Interviewer: The surface this antibody Fv covers on the mRNA interferase from Caulobacter sp. BK020 spans several strands, their neighbouring loops and an acidic stretch of helix.

The target is: MVTGGDVARGEVWLANFDPTIGREIQKTRPCVIVSPNELNTTVRTLLVVPMTTKGWVTSFRVPVVFNGKDGLLVPDQMRSIDRRRLRKKLGALAADELETLLGVVRTIFET

The starting binder is: VH: QVQLVQSGAEVKKPGSSVKVSCKASGYNFNYHSIHWVRQAPGQGLEWMGVILPYYGRADYNQRFKGRVTITADESTSTAYMELSSLRSEDTAVYYCARIDLIDGDFAYWGQGTLVTVSS VL: DIVMTQTPLSLSVTPGQPASISCRSSRSIVDFFGNTDLHWYLQKPGQSPQLLIYKVSNRFIGVPDRFSGSGSGTDFTLKISRVEAEDVGVYYCSQNDQGPYTFGQGTKLEIK

Predicted structure:
């Protein structure tokens, strides 16, 4: 069980996404905290972007090598989750990886 | 038609260094990592490390303890592996390889570069 | 480091007969994504390794269906239902759950 005081933007956590529906990412998976720290310290839920090891490399997906593994960040499956779904901190993205991810997230919401 | 084409064979003396190149084509070089794997004569495969060219940052097998440097040049779509302080046991064929993130693992390999370290 | 142990280390097979190669990991190779990161490669004489099976049982594109993979936990098997002459070479299992990535010692397949 993870307390809210130990979570920061850019951190990579193993999180439980069950139950889910349809095409959503299921099971326990790594995800990146993308909500700002101002919110992370005040509200119970977090905005997260899941990571996968399978998928097309496109301009709206962010390639990474995390802990030696090739993967993709999947901003189009960004979710709000209760912080109690976090299981284990796996590390954090490098600054340039986080900047790239946040840029793609902003692009998804631009008009 | 992903292709990885490596530089030619090299003969080196102990204590020197070698830099092997791997030129990629048929895909967007920046968005796919390049791994390096070596094979001593008559022996198995040993993973050396990986670089994702987009970020220019490499991760290494600790066995090489700072003797290996992996880099990428985006403008030429070429990855490099440099191994320093060469010893006779570094005699091997050095491969670059790429993972297929859709349906695979190391699906694409260079042709290999024989590096011979002899006194 | 995770040690990958293959048996047998060499195998001599009459054409048309089945072959089976075992691979054991020194510990679990289930990654944080839930994948069992066990892969099989064939290195034909004088060639680079080529991917056959990824994530235990998935055939890579273009790999004949006479090749199949199975296993769970730490014990895995590559099977060839009917060995052909072009199957000659060295077979490697590998893991990429945890760095450094590691390979089995190889199993040399020969035709009788």
């Amino acid at each position: 069980m993870v307390t809210g005081g130990d979570v920061a933007r850019g951190e990579v956590w193993l999180a439980n996404f069950d139950p889910t529906i349809g095409r959503e990412i299921q099971k326990t998976r790594p995800c990146v905290i993308v909500s700002p720290n101002e919110l992370n310290t005040t509200v119970r839920t977090l905005l997260v972007v899941p990571m996968t090891t399978k998928g097309w490399v496109t301009s709206f997906r962010v390639p990474v090598v995390f802990n030696g593994k090739d993967g993709l960040l999947v901003p189009d499956q960004m979710r709000s989750i209760d912080r109690r779904r976090l299981r284990k901190k796996l590390g954090a993205l490098a600054a340039d990886e986080l900047e790239t991810l946040l840029g793609v997230v902003r692009t998804i919401f631009e008009t | 038609q992903v292709q990885l084409v490596q530089s030619g064979a090299e003969v080196k003396k102990p204590g020197s260094s070698v830099k092997v190149s791997c030129k990629a084509s048929g895909y967007n070089f920046n968005y796919h990592s390049i791994h390096w794997v070596r094979q001593a004569p008559g022996q198995g495969l040993e993973w050396m490390g990986v670089i994702l060219p987009y970020y220019g940052r490499a991760d290494y097998n600790q066995r090489f303890k700072g003797r290996v440097t992996i880099t990428a040049d985006e403008s030429t779509s070429t990855a490099y592996m440099e191994l320093s302080s060469l010893r006779s046991e570094d005699t091997a064929v050095y491969y670059c390889a790429r993972i297929d993130l859709i349906d695979g693992d190391f699906a694409y390999w260079g042709q290999g570069t024989l590096v011979t370290v002899s006194s | 480091d995770i040690v990958m142990t293959q048996t047998p280390l060499s195998l001599s097979v009459t054409p048309g007969q089945p072959a089976s190669i075992s691979c054991r990991s020194s510990r679990s190779i289930v990654d944080f994504f839930g994948n069992t990161d066990l892969h099989w490669y064939l290195q034909k004489p004088g060639q680079s390794p080529q991917l056959l099976i990824y994530k235990v049982s998935n055939r890579f594109i273009g790999v004949p269906d006479r090749f199949s993979g199975s296993g769970s936990g730490t014990d895995f098997t590559l099977k060839i239902s009917r060995v052909e002459a072009e199957d000659v070479g060295v077979y490697y299992c590998s893991q990429n759950d945890q760095g450094p990535y590691t390979f089995g010692q190889g199993t040399k397949l020969e035709i009788k």

How should we read the interface?

Designer: All structures and binding effects here are computed estimates that experiments would have to confirm. H: and L: mark the heavy and light chains, each numbered sequentially, and unprefixed residues are the target's. The heavy chain covers P63 to V65 and the helix at D96 and E97, the light chain covers P30 and M51 to T53, and they meet around K69 and D70. Each candidate is compared with the reference, the best design so far.

Interviewer: Does a candidate with L:F32→V, L:F33→W and L:G99→I bind more tightly?

Designer: Yes, it is predicted to, and it becomes the reference. L:V32 keeps L90 but leaves P30. L:W33 still lies against P30 and M51 to T53, giving up the K69 contact and a backbone hydrogen bond to R29. L:I99 grazes N67 and G68. Nearby, L:Y101 gains a hydrogen bond to N67's backbone, but no single change clearly explains the improvement.

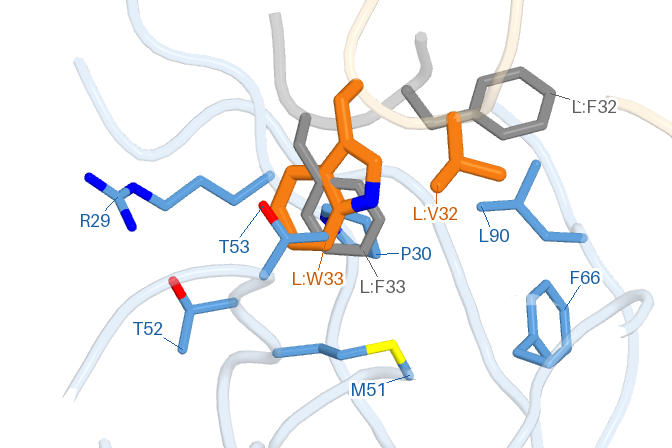
L:F33→W and L:F32→V near R29, P30, M51 to T53 and L90, with old side chains gray, new ones orange and target residues blue. Dashes in these pictures mark polar contacts in a single prediction; a bond that most other predictions lack is treated as absent in the text.

Interviewer: Do H:L52→V and L:Y101→D enhance affinity?

Designer: No, predicted affinity is greatly diminished. Leucine spans P63, V64 and V65, while the shorter valine reaches only V65. The aspartate loses the tyrosine's contacts with the backbone from N67 to K69. Losing coverage at both sites probably accounts for the drop.

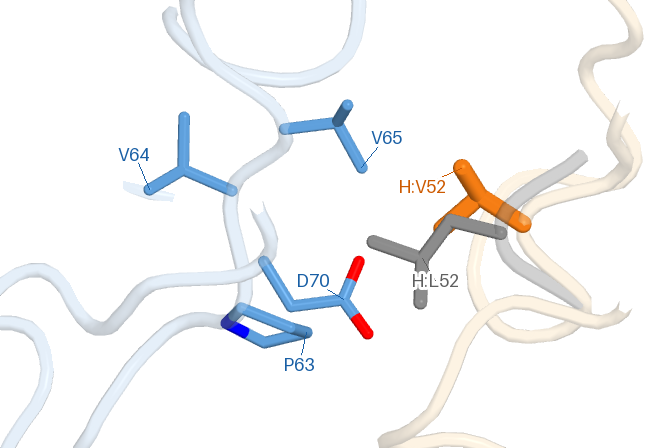
H:L52→V beside P63, V64, V65 and D70.

Interviewer: If I order H:I102→N with L:W33→F, should I expect better or worse binding?

Designer: Neither; the prediction is about the same, so the reference stays. Position H:102 only skims the target with either residue. Phenylalanine loses T52 but holds P30, M51 and T53, suggesting that either aromatic ring suits this patch.

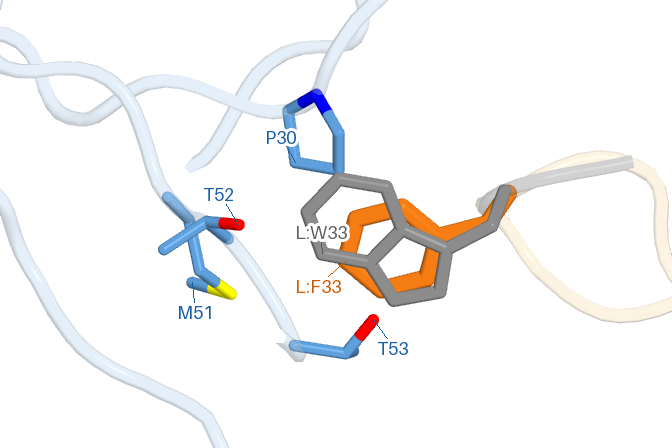
L:W33→F against P30, M51, T52 and T53.

Interviewer: With H:Y54→R, H:D103→H and L:D31→E, is binding tightened or loosened?

Designer: Loosened, by the look of the model. The tyrosine rests against P63 and T100, whereas arginine just brushes T100. H:103 loses only faint contacts, and L:E31 keeps the K69 salt bridge while adding a hydrogen bond to T53. The missing ring is the likeliest cost.

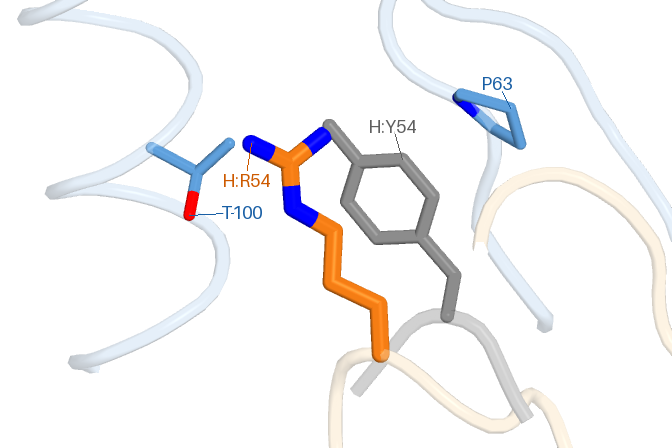
H:Y54→R near P63 and T100.

Interviewer: Do H:Y54→G, H:Y55→F and H:D100→Y give a tighter binder?

Designer: No, predicted binding is weaker. Glycine abandons P63 and T100. H:F55 stays against the helix but lacks the hydroxyl to hydrogen-bond with P63's backbone. H:Y100 loses the aspartate's contacts with K69 and D70. Any of these could contribute, though a drop again accompanies removal of the H:54 ring.

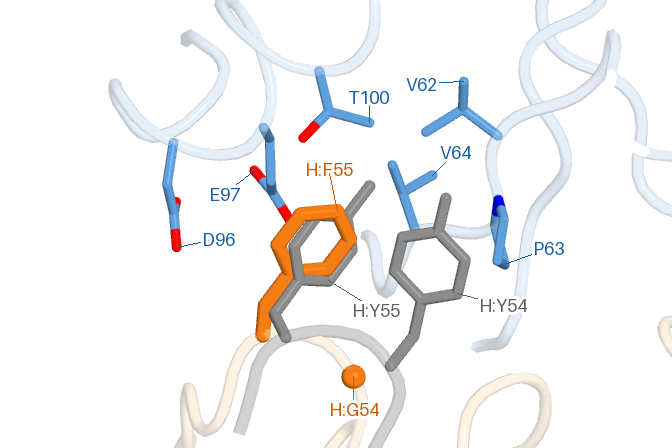
H:Y55→F and H:Y54→G beside V62 to V64, D96, E97 and T100.

Interviewer: Is affinity enhanced by H:S33→D and H:Y55→S?

Designer: No, it is predicted to fall sharply, and the candidate cannot be placed reliably on the target. In the reference, H:S33 hydrogen-bonds to D70 through both backbone and side chain, so an aspartate would plausibly be repelled. Serine at H:55 would also cover less of P63 and the helix.

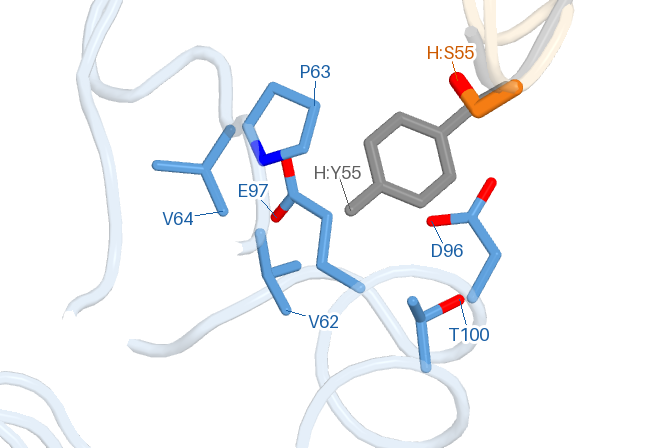
H:Y55→S, laid onto the reference's pose, near P63, D96, E97 and T100.

Interviewer: Would H:H35→N with L:D37→Y be a better or worse order?

Designer: Much worse, in the prediction. Asparagine loses the histidine's contact with G68. Tyrosine touches K69 but cannot replace the aspartate's salt bridge, and the bridge from L:D31 disappears too. Leaving that lysine without its acidic partners is probably costly.

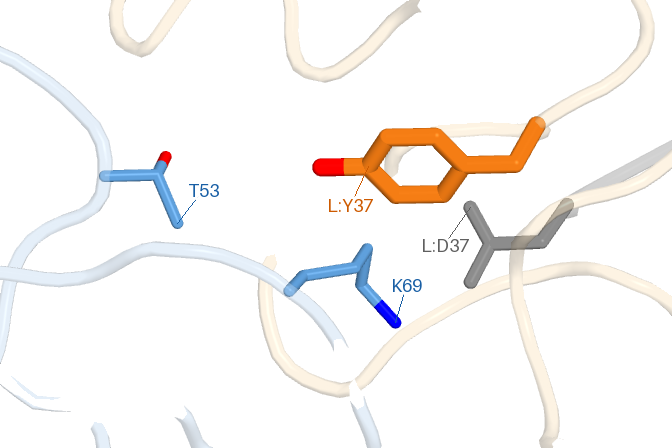
L:D37→Y near T53 and K69.

Interviewer: Do H:D103→I, L:W33→F and L:Q98→E tighten or loosen binding?

Designer: Seemingly neither, as modelled, and the reference stands. H:103 and L:98 give up only glancing contacts. L:F33 retains P30 and T53, which appears to be enough here.

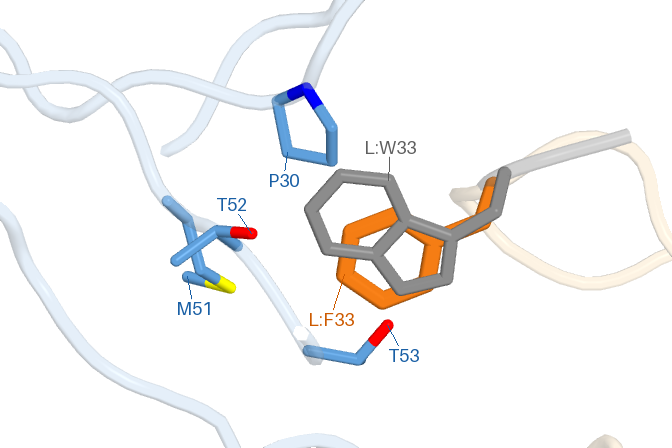
L:W33→F beside P30 and M51 to T53.

Interviewer: Is binding tighter with H:S33→H, H:D100→W and H:D103→V?

Designer: No, it is predicted to be far weaker, with no trustworthy bound arrangement. H:S33 and H:D100 both adjoin D70 in the reference, so larger rings may crowd that loop. H:103 has already tolerated a similar branched residue, making it a less likely cause.

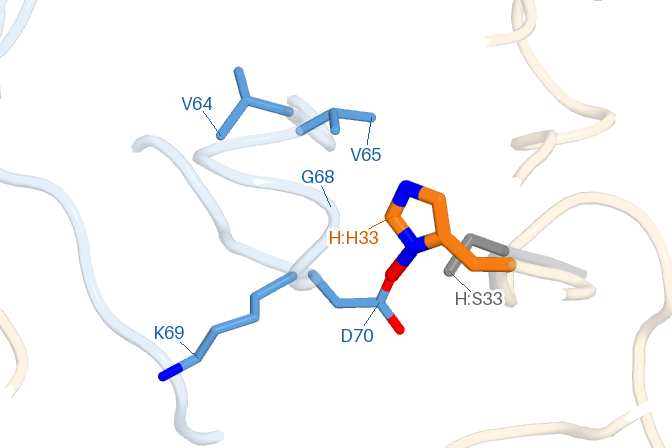
H:S33→H near V64, V65 and G68 to D70.

Interviewer: Do H:Y55→N, H:L101→S and H:I102→E enhance affinity?

Designer: Yes, predicted affinity is enhanced, and all three enter the reference. Asparagine trades the tyrosine's contacts with P63 and the helix for a hydrogen bond to E97, which H:R57 now also leans against. H:S101 grazes T53, and H:E102 has no lasting contact. A polar partner may suit the acidic helix, though removing two largely unengaged hydrophobic side chains could also help.

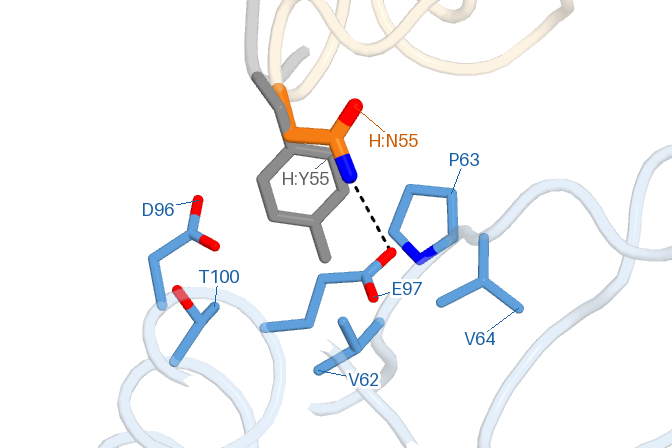
H:Y55→N near P63, D96, E97 and T100.

Interviewer: Suppose I order H:H35→N, H:L52→R and H:R57→V. Better or worse?

Designer: Far worse by prediction, and the model finds no dependable way to seat it. The substitutions remove a hydrogen bond to G68, put a charge at the nonpolar P63 to V65 patch, and eliminate the salt bridges to D96 and E97. Their separate costs are unknown.

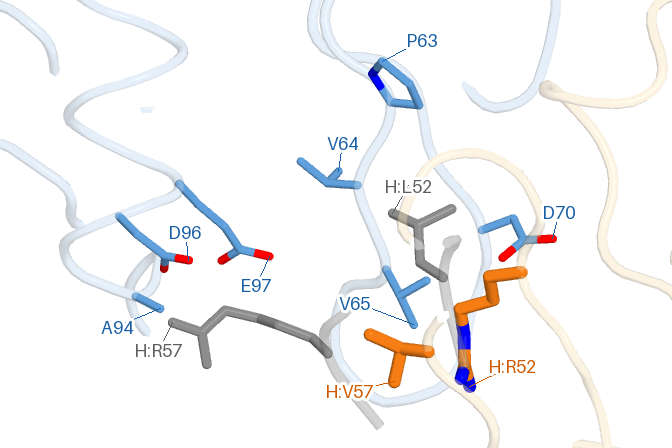
H:L52→R and H:R57→V near P63 to V65, D96 and E97.

Interviewer: With H:Y31→W, H:G104→D and L:Y101→N, does binding tighten or loosen?

Designer: Neither, it seems from the prediction, so none is kept. Tryptophan covers V57 and P63 as tyrosine does. L:N101 loses its hold on N67 to K69, and H:H35 and L:N96 also lose hydrogen bonds to that stretch. A new salt bridge from H:D104 to K69 may compensate.

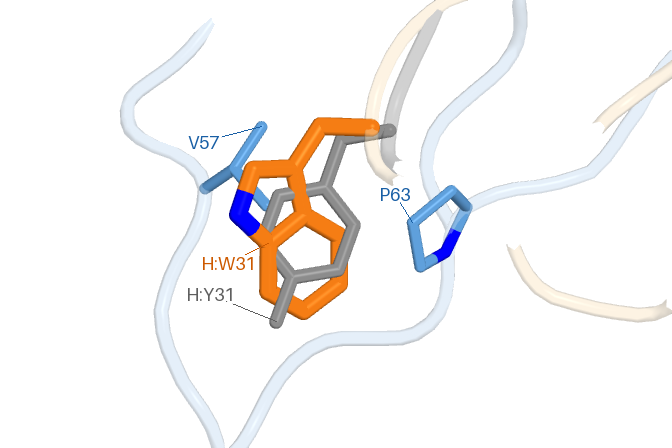
H:Y31→W against V57 and P63.

Interviewer: Does the candidate with H:N55→Y, L:D31→F and L:Y101→R bind more tightly?

Designer: No, modelled binding is weaker. H:Y55 regains its hydrogen bond to P63 but gives up the one to E97. L:F31 forfeits the K69 salt bridge, and L:R101 scarcely reaches G68. Removing an acid and adding a base near K69 plausibly hurts.

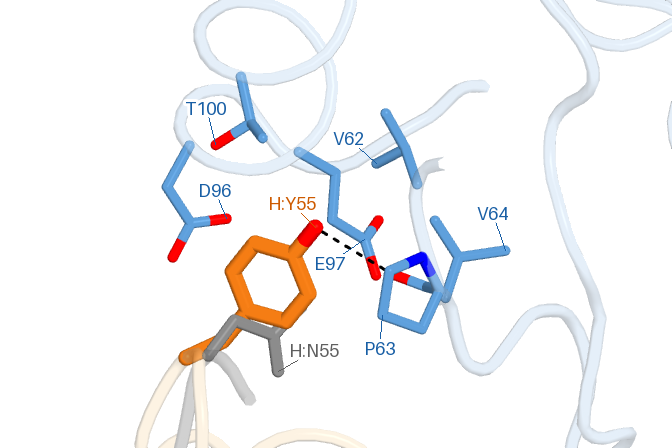
H:N55→Y beside P63, D96, E97 and T100.

Interviewer: Is affinity enhanced with H:Y31→R, H:N55→D and H:R57→N?

Designer: No, computed affinity is diminished. H:R31 still lies along V57 and P63. However, H:D55 brings a negative charge close to D96 and E97, while H:N57 offers only a hydrogen bond to D96 in place of the salt bridges. Charge mismatch is the likely explanation.

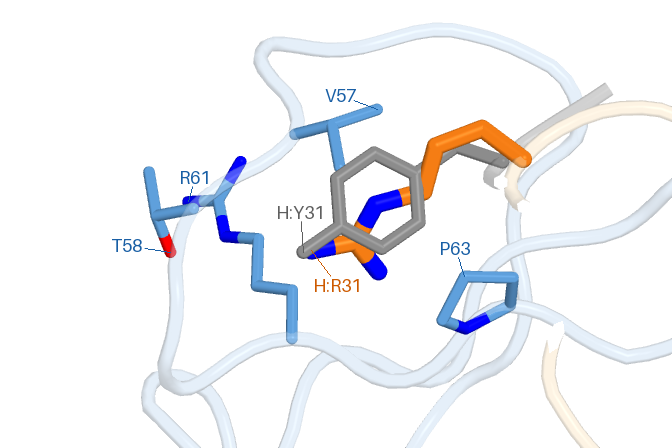
H:Y31→R near V57, T58, R61 and P63.

Interviewer: Is H:H32→Y with H:R57→S better or worse to order?

Designer: Worse; predicted binding drops. H:32 makes only faint contact with either residue, while serine loses the salt bridges and hardly reaches E97. This strengthens the case for a long, positive side chain at H:57.

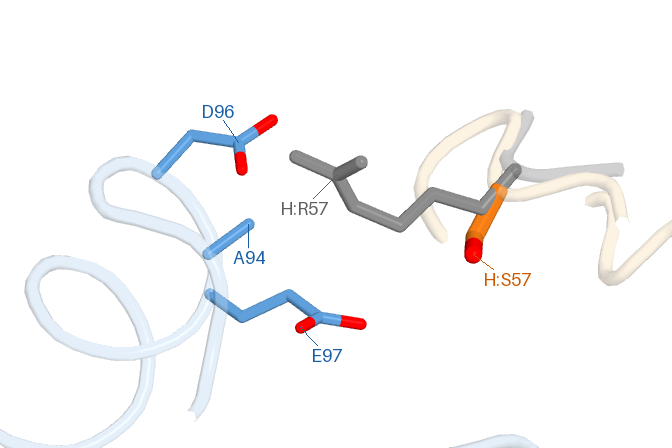
H:R57→S near A94, D96 and E97.

Interviewer: Do H:I99→Q and L:Y101→F tighten or loosen binding?

Designer: They tighten it, by the look of the prediction, and both join the reference. Glutamine exchanges isoleucine's contact with K69 for a hydrogen bond to D70's backbone. Phenylalanine stays against G68 without the tyrosine's hydrogen bonds, so those appear dispensable here. L:W33 also gains a bond to M51's backbone. The credit cannot be divided.

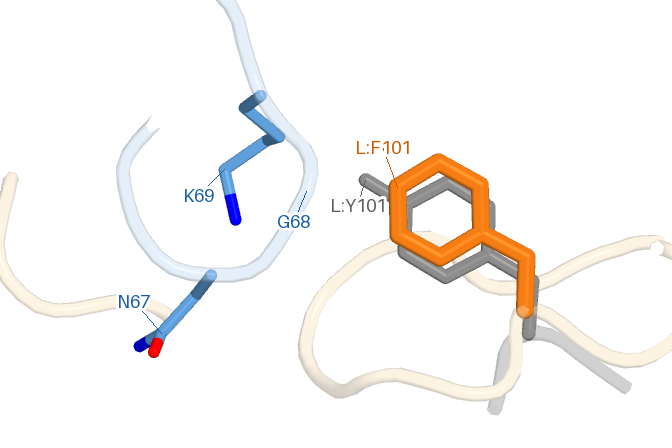
L:Y101→F beside N67, G68 and K69.

Interviewer: Do H:Y54→F, H:A58→T and H:S101→M make binding tighter?

Designer: No, it is predicted to weaken. H:F54 keeps V62, P63 and T100, H:58 stays clear of the target, and methionine adds contact with T53, D70 and L72. L:W33 loses T52, but the contacts do not really explain the decline.

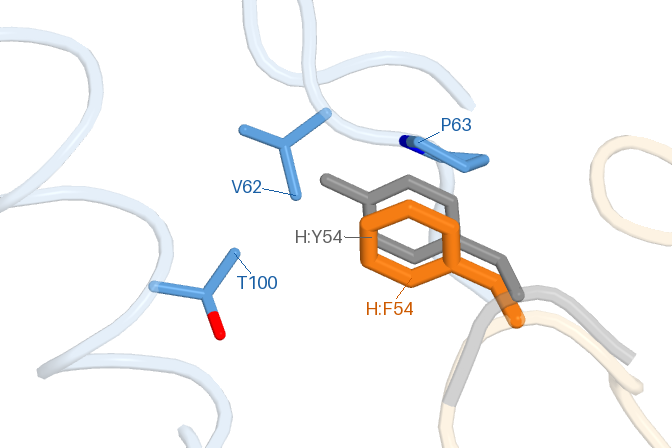
H:Y54→F against V62, P63 and T100.

Interviewer: Which design is best overall?

Designer: The one carrying H:Y55→N, H:I99→Q, H:L101→S, H:I102→E, L:F32→V, L:F33→W, L:G99→I and L:Y101→F. It is predicted to bind far better than the start, with a confidently modelled interface.

Its sequence is: VH: QVQLVQSGAEVKKPGSSVKVSCKASGYNFNYHSIHWVRQAPGQGLEWMGVILPYNGRADYNQRFKGRVTITADESTSTAYMELSSLRSEDTAVYYCARQDSEDGDFAYWGQGTLVTVSS VL: DIVMTQTPLSLSVTPGQPASISCRSSRSIVDVWGNTDLHWYLQKPGQSPQLLIYKVSNRFIGVPDRFSGSGSGTDFTLKISRVEAEDVGVYYCSQNDQIPFTFGQGTKLEIK

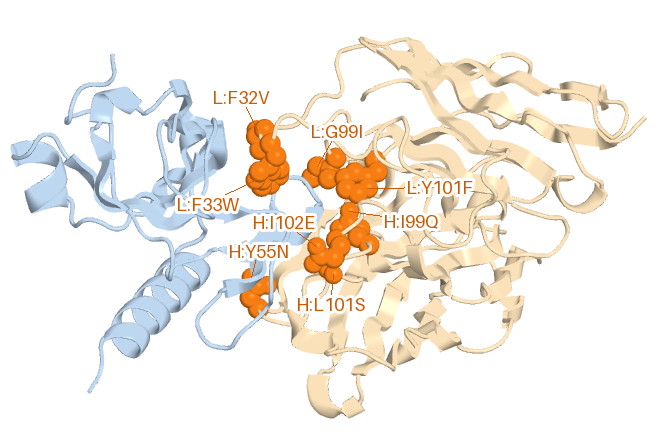
The whole final complex, with the target pale blue, the binder pale orange and side chains that differ from the start as orange spheres.

Interviewer: What does this target want from a binder?

Designer: Most substitutions come in groups, so the lessons are inferences. The predictions favor arginine at H:57 facing D96 and E97, with neutral, polar asparagine beside it at H:55. Around P63 they favor leucine at H:52 and tyrosine at H:54, with a large side chain at H:31 reaching V57. The patch at P30 and M51 to T53 suits an aromatic at L:33.

At the centre, they favor a small hydrogen-bonding serine at H:33 and glutamine at H:99 for D70, histidine at H:35 and phenylalanine at L:101 for G68, and acidic partners for K69, notably L:D37. H:102 and H:103 look more forgiving. The things to avoid are acids facing D70 or the helix, bulk at H:33, losing K69's salt bridges, and shrinking or charging the side chains at H:52 and H:54.